# Tuning a nanobody against a YjbQ family protein

The target is a YjbQ family protein from Thermoprotei: MKVLRIEEIRFLTYGPNKLFDITERATRLALGVAEGVLLLQAIGSTGALLLLPRNRGVLESYEHDLWDLVETLGWRHPGNAYAHLRSTLIGTTLALPIVGGEIPLNGAGIFFLENQPAMNRRRTVVAAVLTTSTL

The starting binder is a nanobody (VHH): EVQLVESGGGLVQPGGSLRLSCAASGFTVSSDTMHWVRQAPGKGLEWIGRISTGGTTLYAPSLKSLVTISRDNSKNTLYLQMNSLRAEDTATYYCVRVNKGYDTSFSYHWGQGTTVTVSS

Folding the sequences together gives this model.
């Protein structure tokens, strides 16, 4: 495995608990790669990465359910503990195989979840493309 | 032209209730996510809650039992009901429209704000 490229996916968010579809920006990085891995890392501890169906009604339901997944009050660490805990439970990293120049998502999308009650927050997802071949 | 006009602010006694209104024009209030935010004097912005296009509401944890966001689509108006008001609720209250979507492209429209003062 060799690192072919490292890129930053930068975008603006609002929150809390809002999903942002980064599928096309992430999967474009696999173009021209026959076999490998796309590694995605959300920078920070209050945003998460996940695979979800790209259906608007389903996404609204999951936003609601993800909000309830981690209680918002009663944690020992003051302030936004729920945002850190939800991001930790969901995860901040995705490892996606590249097969035949494509990422097999089976109809799913790649989403960033903003857990902070932010208004116009700057976010970065670092993408590393690893390949099994150098040429 | 998109416009948001808040109203219903004023002086209220501690323990009282108040309902703020946000009259929208240039878009349908149910077609986009709508937020309430506030700014106390000398403080930063504080998010209160939101209502999605489907009508699902979320609230800041510290305010969840004290506030309710609703809308009246026939009047194209967003509401914030506030109960058990305290001096710390003294702020300028804004409604905010965020255009609908899950892509990384969005924009805000802000109202001019309405001021609530909680004082005896």
């Amino acid at each position: 495995m060799k690192v072919l490229r490292i890129e930053e996916i930068r975008f603006l968010t609002y929150g809390p608990n809002k999903l942002f579809d980064i599928t096309e920006r992430a999967t474009r990085l696999a173009l021209g790669v026959a076999e490998g891995v796309l590694l995605l890392q959300a920078i920070g501890s209050t945003g998460a990465l996940l695979l979800l169906p790209r259906n608007r009604g389903v996404l609204e339901s999951y936003e609601h359910d993800l909000w309830d997944l981690v209680e918002t009050l009663g944690w020992r660490h003051p302030g936004n503990a729920y945002a850190h805990l939800r991001s930790t439970l969901i995860g901040t990293t995705l490892a996606l195989p590249i097969v035949g120049g494509e990422i097999p998502l089976n109809g799913a999308g790649i989403f960033f979840l903003e857990n902070q009650p932010a208004m116009n927050r700057r976010r970065t997802v670092v993408a590393a493309v690893l390949t099994t071949s150098t040429l | 032209e998109v416009q948001l006009v808040e109203s219903g602010g004023g002086l209220v006694q501690p323990g009282g209730s108040l309902r703020l209104s946000c009259a929208a024009s240039g878009f349908t209030v149910s077609s986009d996510t709508m937020h309430w935010v506030r700014q106390a004097p000398g403080k930063g912005l504080e998010w209160i809650g939101r209502i999605s296009t489907g009508g699902t509401t979320l609230y800041a944890p510290s305010l969840k039992s004290l506030v309710t966001i609703s809308r009246d689509n026939s009047k194209n108006t967003l509401y914030l009901q506030m109960n058990s008001l305290r001096a710390e609720d003294t702020a300028t209250y804004y409604c905010v429209r965020v255009n609908k979507g899950y892509d990384t492209s969005f924009s805000y429209h802000w109202g001019q704000g309405t001021t609530v003062t909680v004082s005896s």

Every structure and outcome here is computed rather than measured. Numbering runs sequentially along each chain, not by an antibody scheme.

The site combines strands, loops and helices. The nanobody's CDR3 loop lies across the target's Phe11, Tyr14 and Phe20 and reaches Met119. CDR2 meets the target's backbone at Pro16 and Asn17, along with a helix carrying Glu63, His64 and Trp67. In the binder's framework, Pro61 rests against target Thr72, Leu73 and Tyr82.

Each mutant is made from the running best, initially the starting design, and compared with it.

## 1. Tyrosine 102 to histidine

Changing tyrosine 102 to histidine in CDR3 sends predicted affinity sharply down. The tyrosine lies against target Lys18, Leu19, Arg56 and Leu59, and hydrogen-bonds to Glu63 and the backbones of Asp21 and Glu60. The mutant cannot be placed reliably on the target, suggesting that the starting design leans on the larger ring's reach.

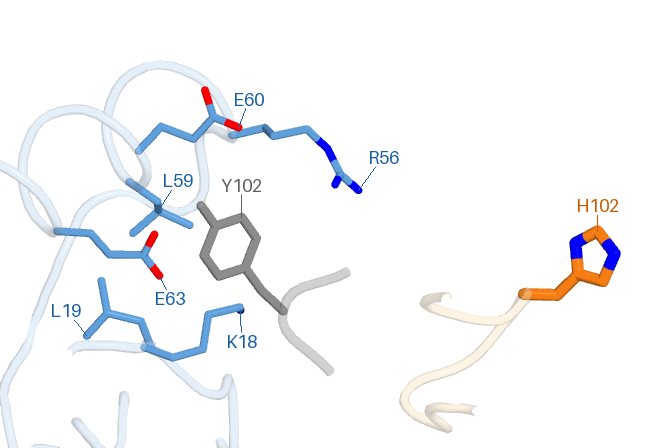
Tyrosine 102 (gray) to histidine (orange), laid onto the earlier pose, with target Lys18, Arg56, Glu60 and Glu63 among the residues in blue. The close-ups each come from a single predicted structure, whose polar contacts are dashed; the text follows the consensus of the predictions, so the two can differ.

## 2. Arginine 50 to lysine, glycine 101 to leucine

The binder takes two changes, arginine 50 to lysine in CDR2 and glycine 101 to leucine in CDR3, and predicted binding is badly impaired. Arg50 forms a salt bridge with target Glu63 and hydrogen-bonds to the backbone of Pro16 and Asn17, while Gly101's backbone bonds to target Lys18.

The mutant has no dependable pose. Lysine lacks arginine's broad hydrogen-bonding head and leucine restricts the backbone more than glycine, so either could be responsible.

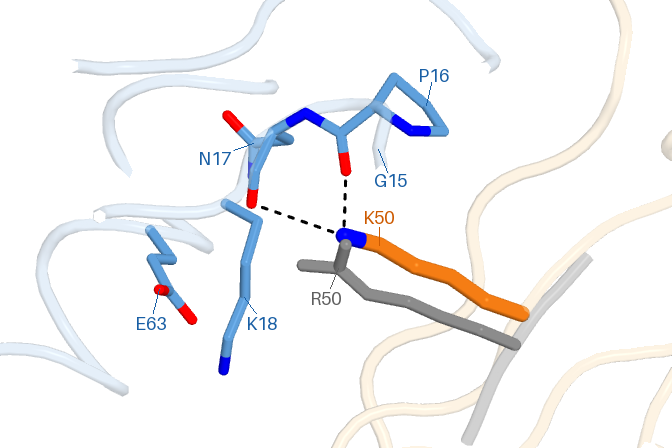
Arginine 50 to lysine, beside target Pro16, Asn17 and Glu63.

## 3. Histidine 35 to tryptophan

For histidine 35 to tryptophan in CDR1, the predicted verdict is neutral. The larger ring keeps the contact with target Tyr14 and adds Met119. Binder Tyr108 gains a bond to Met119's backbone but leaves Tyr14, and Gly101 loses its bond to target Lys18. Gains and losses may cancel, and the change is not kept.

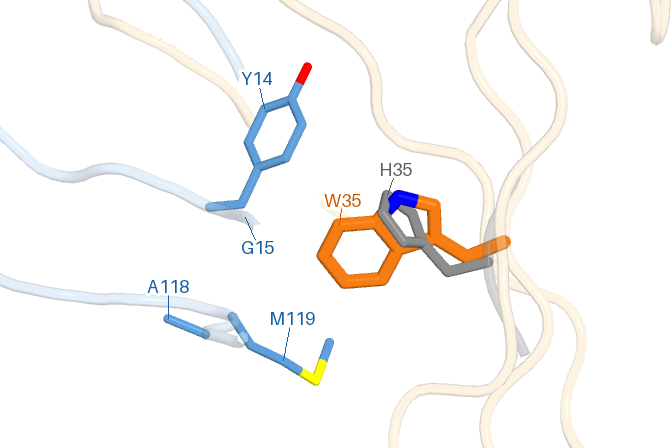
Histidine 35 to tryptophan, near target Tyr14 and Met119.

## 4. Arginine 50 to tyrosine, aspartate 103 to phenylalanine

My read on arginine 50 to tyrosine with aspartate 103 to phenylalanine is a predicted loss in affinity. Tyrosine cannot reproduce Arg50's salt bridge to target Glu63, while Asp103 in CDR3 only grazes target Phe20 and Asp21 to begin with. The mutant's placement is uncertain, so its contacts cannot tell us which change hurts.

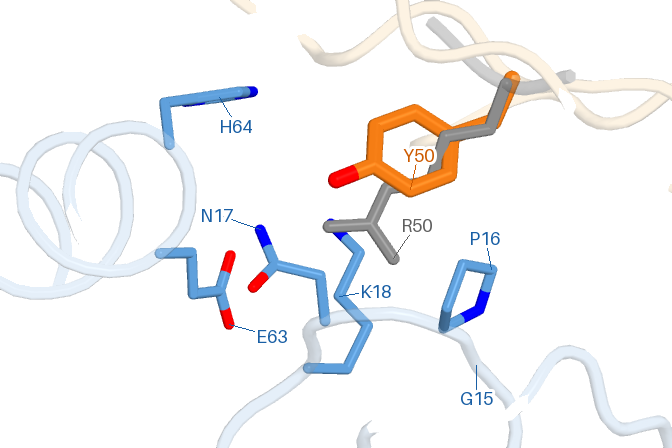
Arginine 50 to tyrosine, with target Pro16, Asn17, Glu63 and His64.

## 5. Threonine 28 to alanine, phenylalanine 106 to tyrosine

If threonine 28 goes to alanine and phenylalanine 106 to tyrosine, binding is expected to be comparable. Position 28 in CDR1 makes no lasting target contact either way. In CDR3, Tyr106 keeps phenylalanine's packing against target Leu12, Thr13, Tyr14 and Phe20 and adds hydrogen bonds to the backbone of Leu12 and Thr13. These may only repay the cost of taking the hydroxyl out of water. The starting design remains the running best.

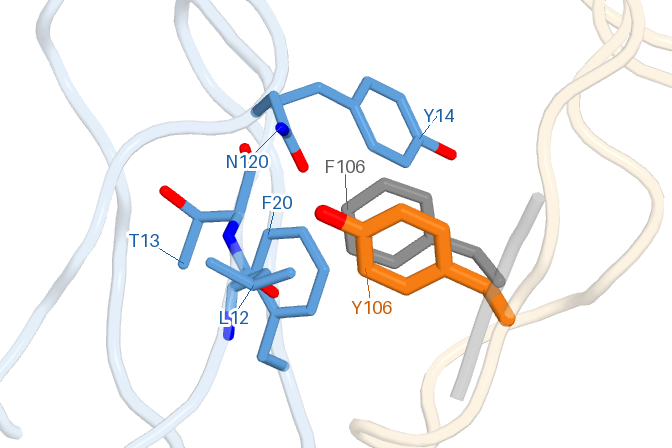
Phenylalanine 106 to tyrosine, among target Leu12, Thr13, Tyr14 and Phe20.

## 6. Threonine 56 to tyrosine

Changing threonine 56 to tyrosine in CDR2 moves predicted affinity up. Threonine touches only target His64, whereas tyrosine lies along Glu60, Ser61 and His64 and hydrogen-bonds to Ser61. Binder Ser52 and Gly54 also engage Glu60, although Arg50 loses its salt bridge. Covering a full turn of the helix plausibly outweighs that loss, and this mutant becomes the running best.

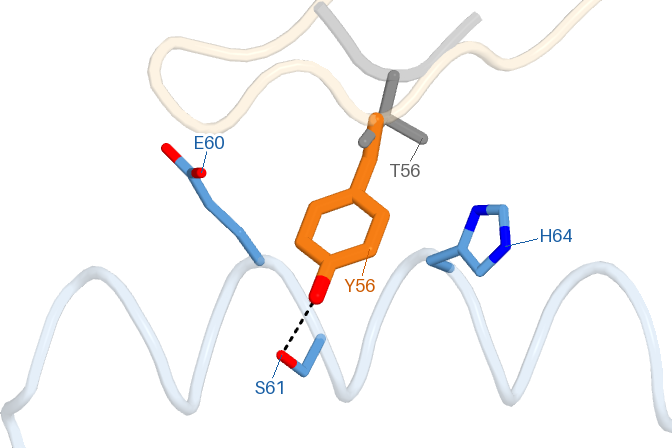
Threonine 56 to tyrosine, alongside target Glu60, Ser61 and His64.

## 7. Threonine 53 to isoleucine, tyrosine 108 to histidine

Here the changes are threonine 53 to isoleucine in CDR2 and tyrosine 108 to histidine in CDR3, and weaker predicted binding follows. Isoleucine gives up threonine's hydrogen bonds to target Glu60, and binder Tyr56 loses its hold on Ser61. His108 preserves tyrosine's packing and backbone bond at target Met119. The weakened helix contacts may matter, but the changes cannot be judged separately, and neither is kept.

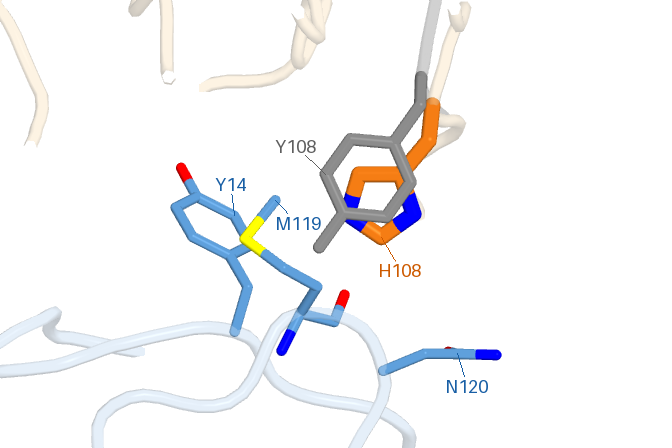
Tyrosine 108 to histidine, near target Tyr14, Met119 and Asn120.

## 8. Leucine 58 to tyrosine

Looking at leucine 58 to tyrosine in CDR2, the predicted verdict is strongly favorable. Leucine reaches only target Trp67. Tyrosine keeps that contact, adds Asn17 and His64, and hydrogen-bonds to the His64 backbone. A long, flat ring with a polar tip seems well suited to bridging the target's strand and helix. The running best now carries Tyr56 and Tyr58.

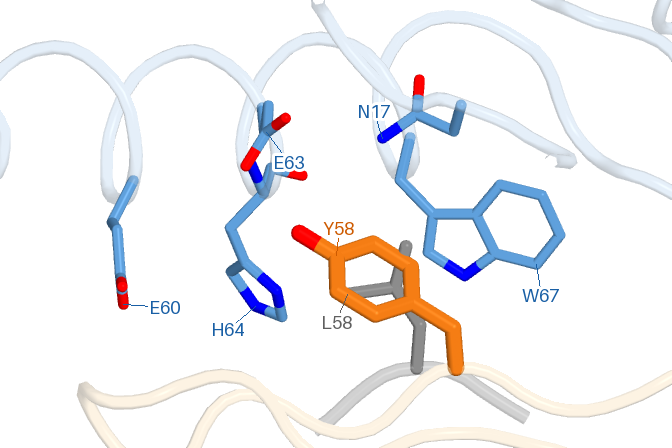
Leucine 58 to tyrosine, with target Asn17, His64 and Trp67.

## 9. Tyrosine 56 to glycine

I read tyrosine 56 to glycine as a loss in predicted affinity. The ring's packing along target Glu60, Ser61 and His64 shrinks to a brush with His64, and binder Ser52 loses a hydrogen bond to Glu60. This supports the idea that position 56 helps by covering the helix.

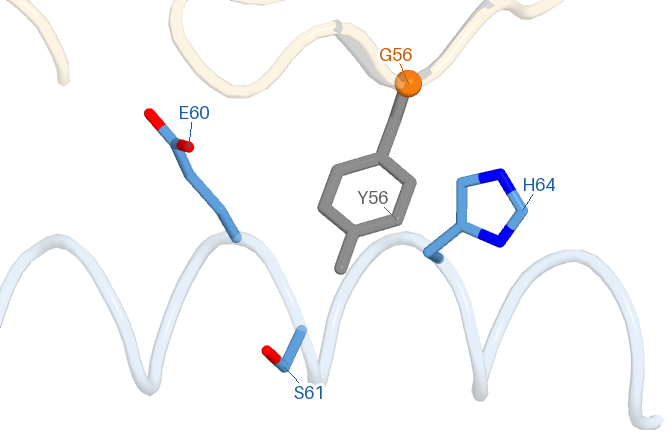
Tyrosine 56 to glycine, facing target Glu60, Ser61 and His64.

## 10. Tyrosine 58 to isoleucine

If tyrosine 58 changes to isoleucine, binding is expected to be far poorer. Isoleucine still touches target Trp67 but loses Asn17 and His64, including the backbone bond. In CDR3, Tyr102 also parts from target Lys18, and Thr104 from Phe20. Hydrophobic contact with Trp67 alone is apparently no substitute for tyrosine's reach.

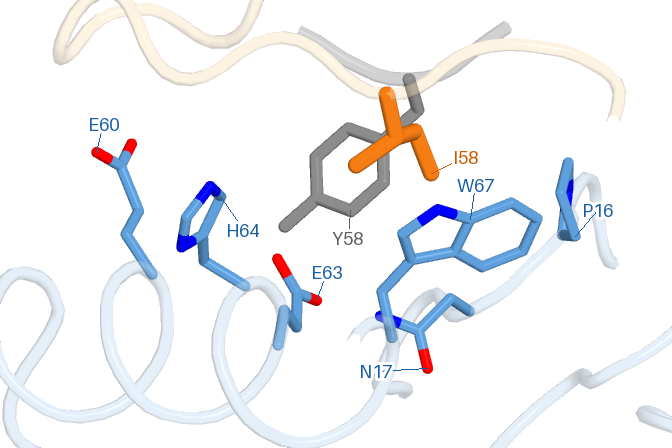
Tyrosine 58 to isoleucine, near target Asn17, His64 and Trp67.

## 11. Tyrosine 58 to threonine

With tyrosine 58 to threonine, predicted affinity falls steeply. Again only the contact with target Trp67 survives at this position. Threonine has a hydroxyl, but its side chain is probably too short to carry it to the His64 backbone. Tyr58 stays.

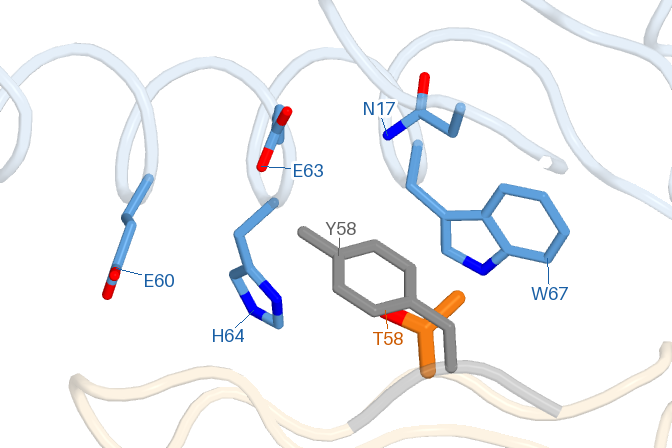
Tyrosine 58 to threonine, beside target Asn17, His64 and Trp67.

## 12. Tyrosine 102 to arginine, threonine 104 to tryptophan

CDR3 is changed by tyrosine 102 to arginine and threonine 104 to tryptophan, and the predicted result is a large impairment. Arg102 holds none of tyrosine's contacts steadily. Trp104 keeps target Phe11 but trades Phe20 for Asp21, Ile22 and Arg25. Binder Gly101, Phe106 and Tyr108 also lose interactions, suggesting a loop-wide disturbance that either change could cause.

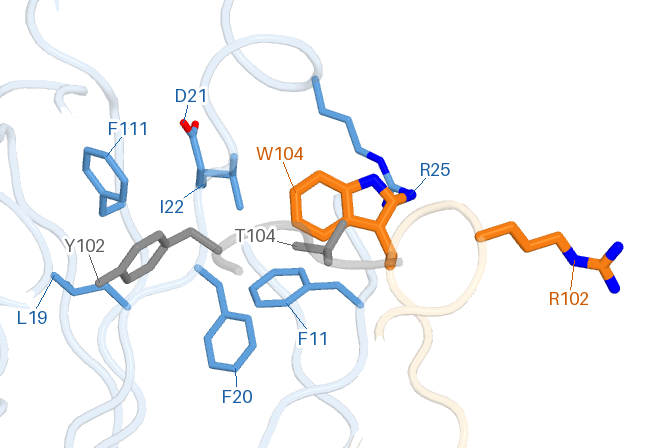
Threonine 104 to tryptophan and tyrosine 102 to arginine, with target Phe11, Phe20, Asp21, Ile22 and Arg25.

## 13. Glycine 54 to tyrosine, phenylalanine 106 to threonine

For glycine 54 to tyrosine with phenylalanine 106 to threonine, the computed verdict is strongly unfavorable. In CDR2, Tyr54 keeps its backbone bond to target Glu60 and adds packing there and at Gly57. Thr106, however, only skims target Leu12 and Phe20 and leaves Thr13 and Tyr14. Uncovering this largely hydrophobic patch is a plausible cause, though the pair does not isolate it.

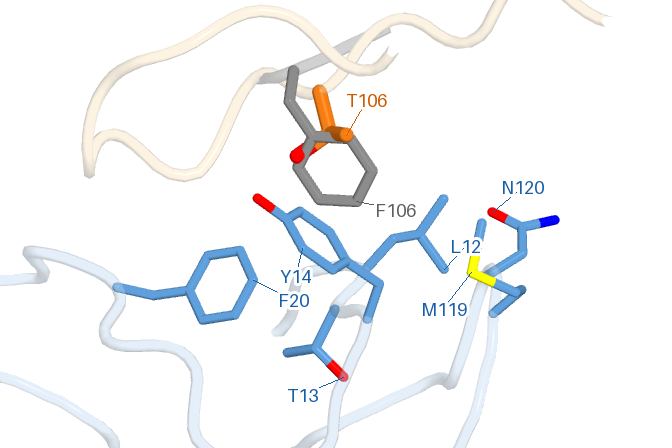
Phenylalanine 106 to threonine, among target Leu12, Thr13, Tyr14 and Phe20.

## 14. Threonine 53 to isoleucine, tyrosine 102 to histidine

My read on threonine 53 to isoleucine with tyrosine 102 to histidine is a predicted gain in affinity, and both join the running best. Ile53 exchanges a hydrogen bond to target Glu60 for packing against Arg56. Binder His35 gains target Met119, and Tyr56 regains its bond to Ser61. Yet His102 has no persistent target contact, and Gly101 lets go of Lys18.

The contacts do not readily explain the gain, and each change has appeared in a losing mutant. Perhaps Tyr56 and Tyr58 now anchor the binder well enough to make Tyr102 dispensable.

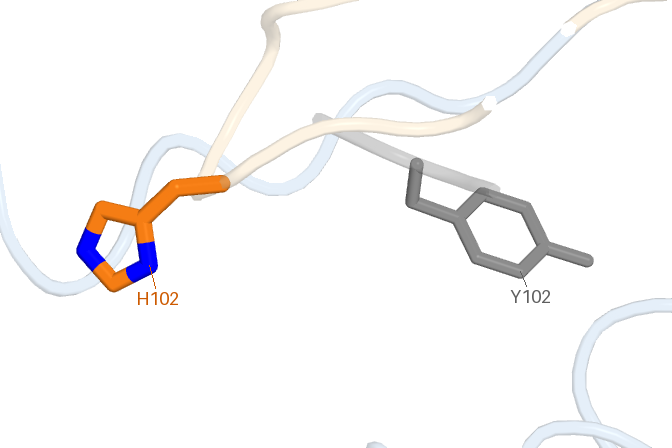
Tyrosine 102 to histidine, with the old binder laid onto the new pose and no target residue close enough to draw.

## 15. Serine 52 to lysine

If serine 52 in CDR2 changes to lysine, binding is predicted to be much poorer. Serine hydrogen-bonds to target Glu60, so a positive charge might look attractive, but the mutant settles into no reliable pose. Lysine may simply be too long for a spot so close to the helix.

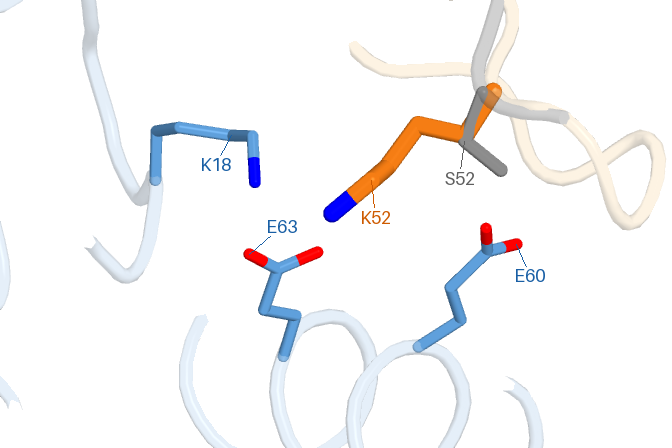
Serine 52 to lysine, laid onto the earlier pose beside target Lys18, Glu60 and Glu63.

## 16. Tyrosine 58 to phenylalanine, phenylalanine 106 to aspartate

Tyrosine 58 to phenylalanine with phenylalanine 106 to aspartate takes predicted affinity far down. Phe58 sits against target Glu63, His64 and Trp67 but loses Asn17 and the backbone hydrogen bond. Asp106 makes only glancing contact with target Tyr14 and Phe20, putting a charge where a nonpolar ring fitted. Either change could be costly, and neither is kept.

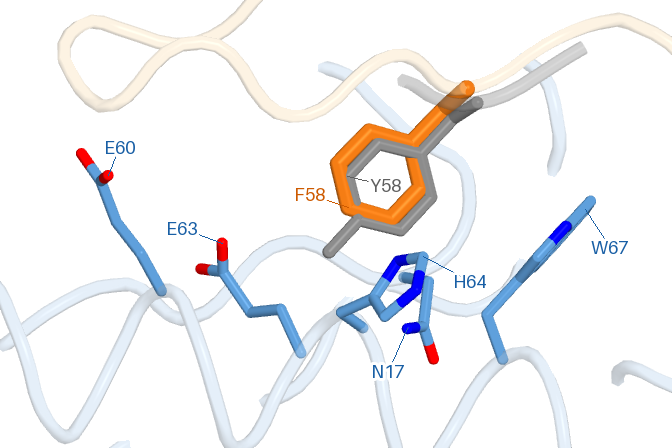
Tyrosine 58 to phenylalanine, with target Asn17, Glu63, His64 and Trp67.

## What this target wants

The overall best design carries threonine 53 to isoleucine, threonine 56 to tyrosine, leucine 58 to tyrosine and tyrosine 102 to histidine. It is predicted to bind far better than the start, with a confidently modelled interface.

Its sequence is: EVQLVESGGGLVQPGGSLRLSCAASGFTVSSDTMHWVRQAPGKGLEWIGRISIGGYTYYAPSLKSLVTISRDNSKNTLYLQMNSLRAEDTATYYCVRVNKGHDTSFSYHWGQGTTVTVSS

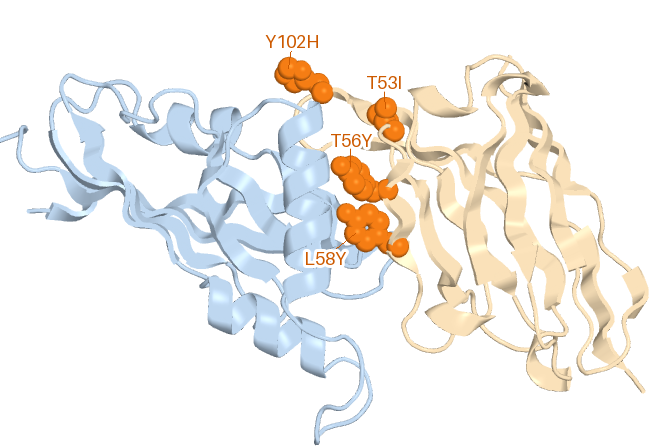
The final complex, with the target in pale blue, the binder in pale orange and side chains that differ from the start as orange spheres.

The predictions favor tyrosines at binder positions 56 and 58, covering the target helix from Glu60 to Trp67. Position 58 has the larger effect, apparently because its tyrosine reaches both Asn17 and the His64 backbone. Nearby, they favor a small hydrogen-bonding serine at 52. Arg50 also looks worth keeping against the target's Pro16 and Asn17, though it is only replaced in paired changes.

In CDR3, they favor an aromatic ring at 106, either phenylalanine or tyrosine, over target Leu12, Tyr14 and Phe20. Binder Thr104 and Tyr108 flank it, meeting target Phe11 and Met119 respectively. Histidine at 102 is favored only in the company of Ile53, Tyr56 and Tyr58.

The predictions argue against smaller side chains at 56 and 58, lysine at 52 and, on the evidence of paired changes, small polar or charged residues at 106.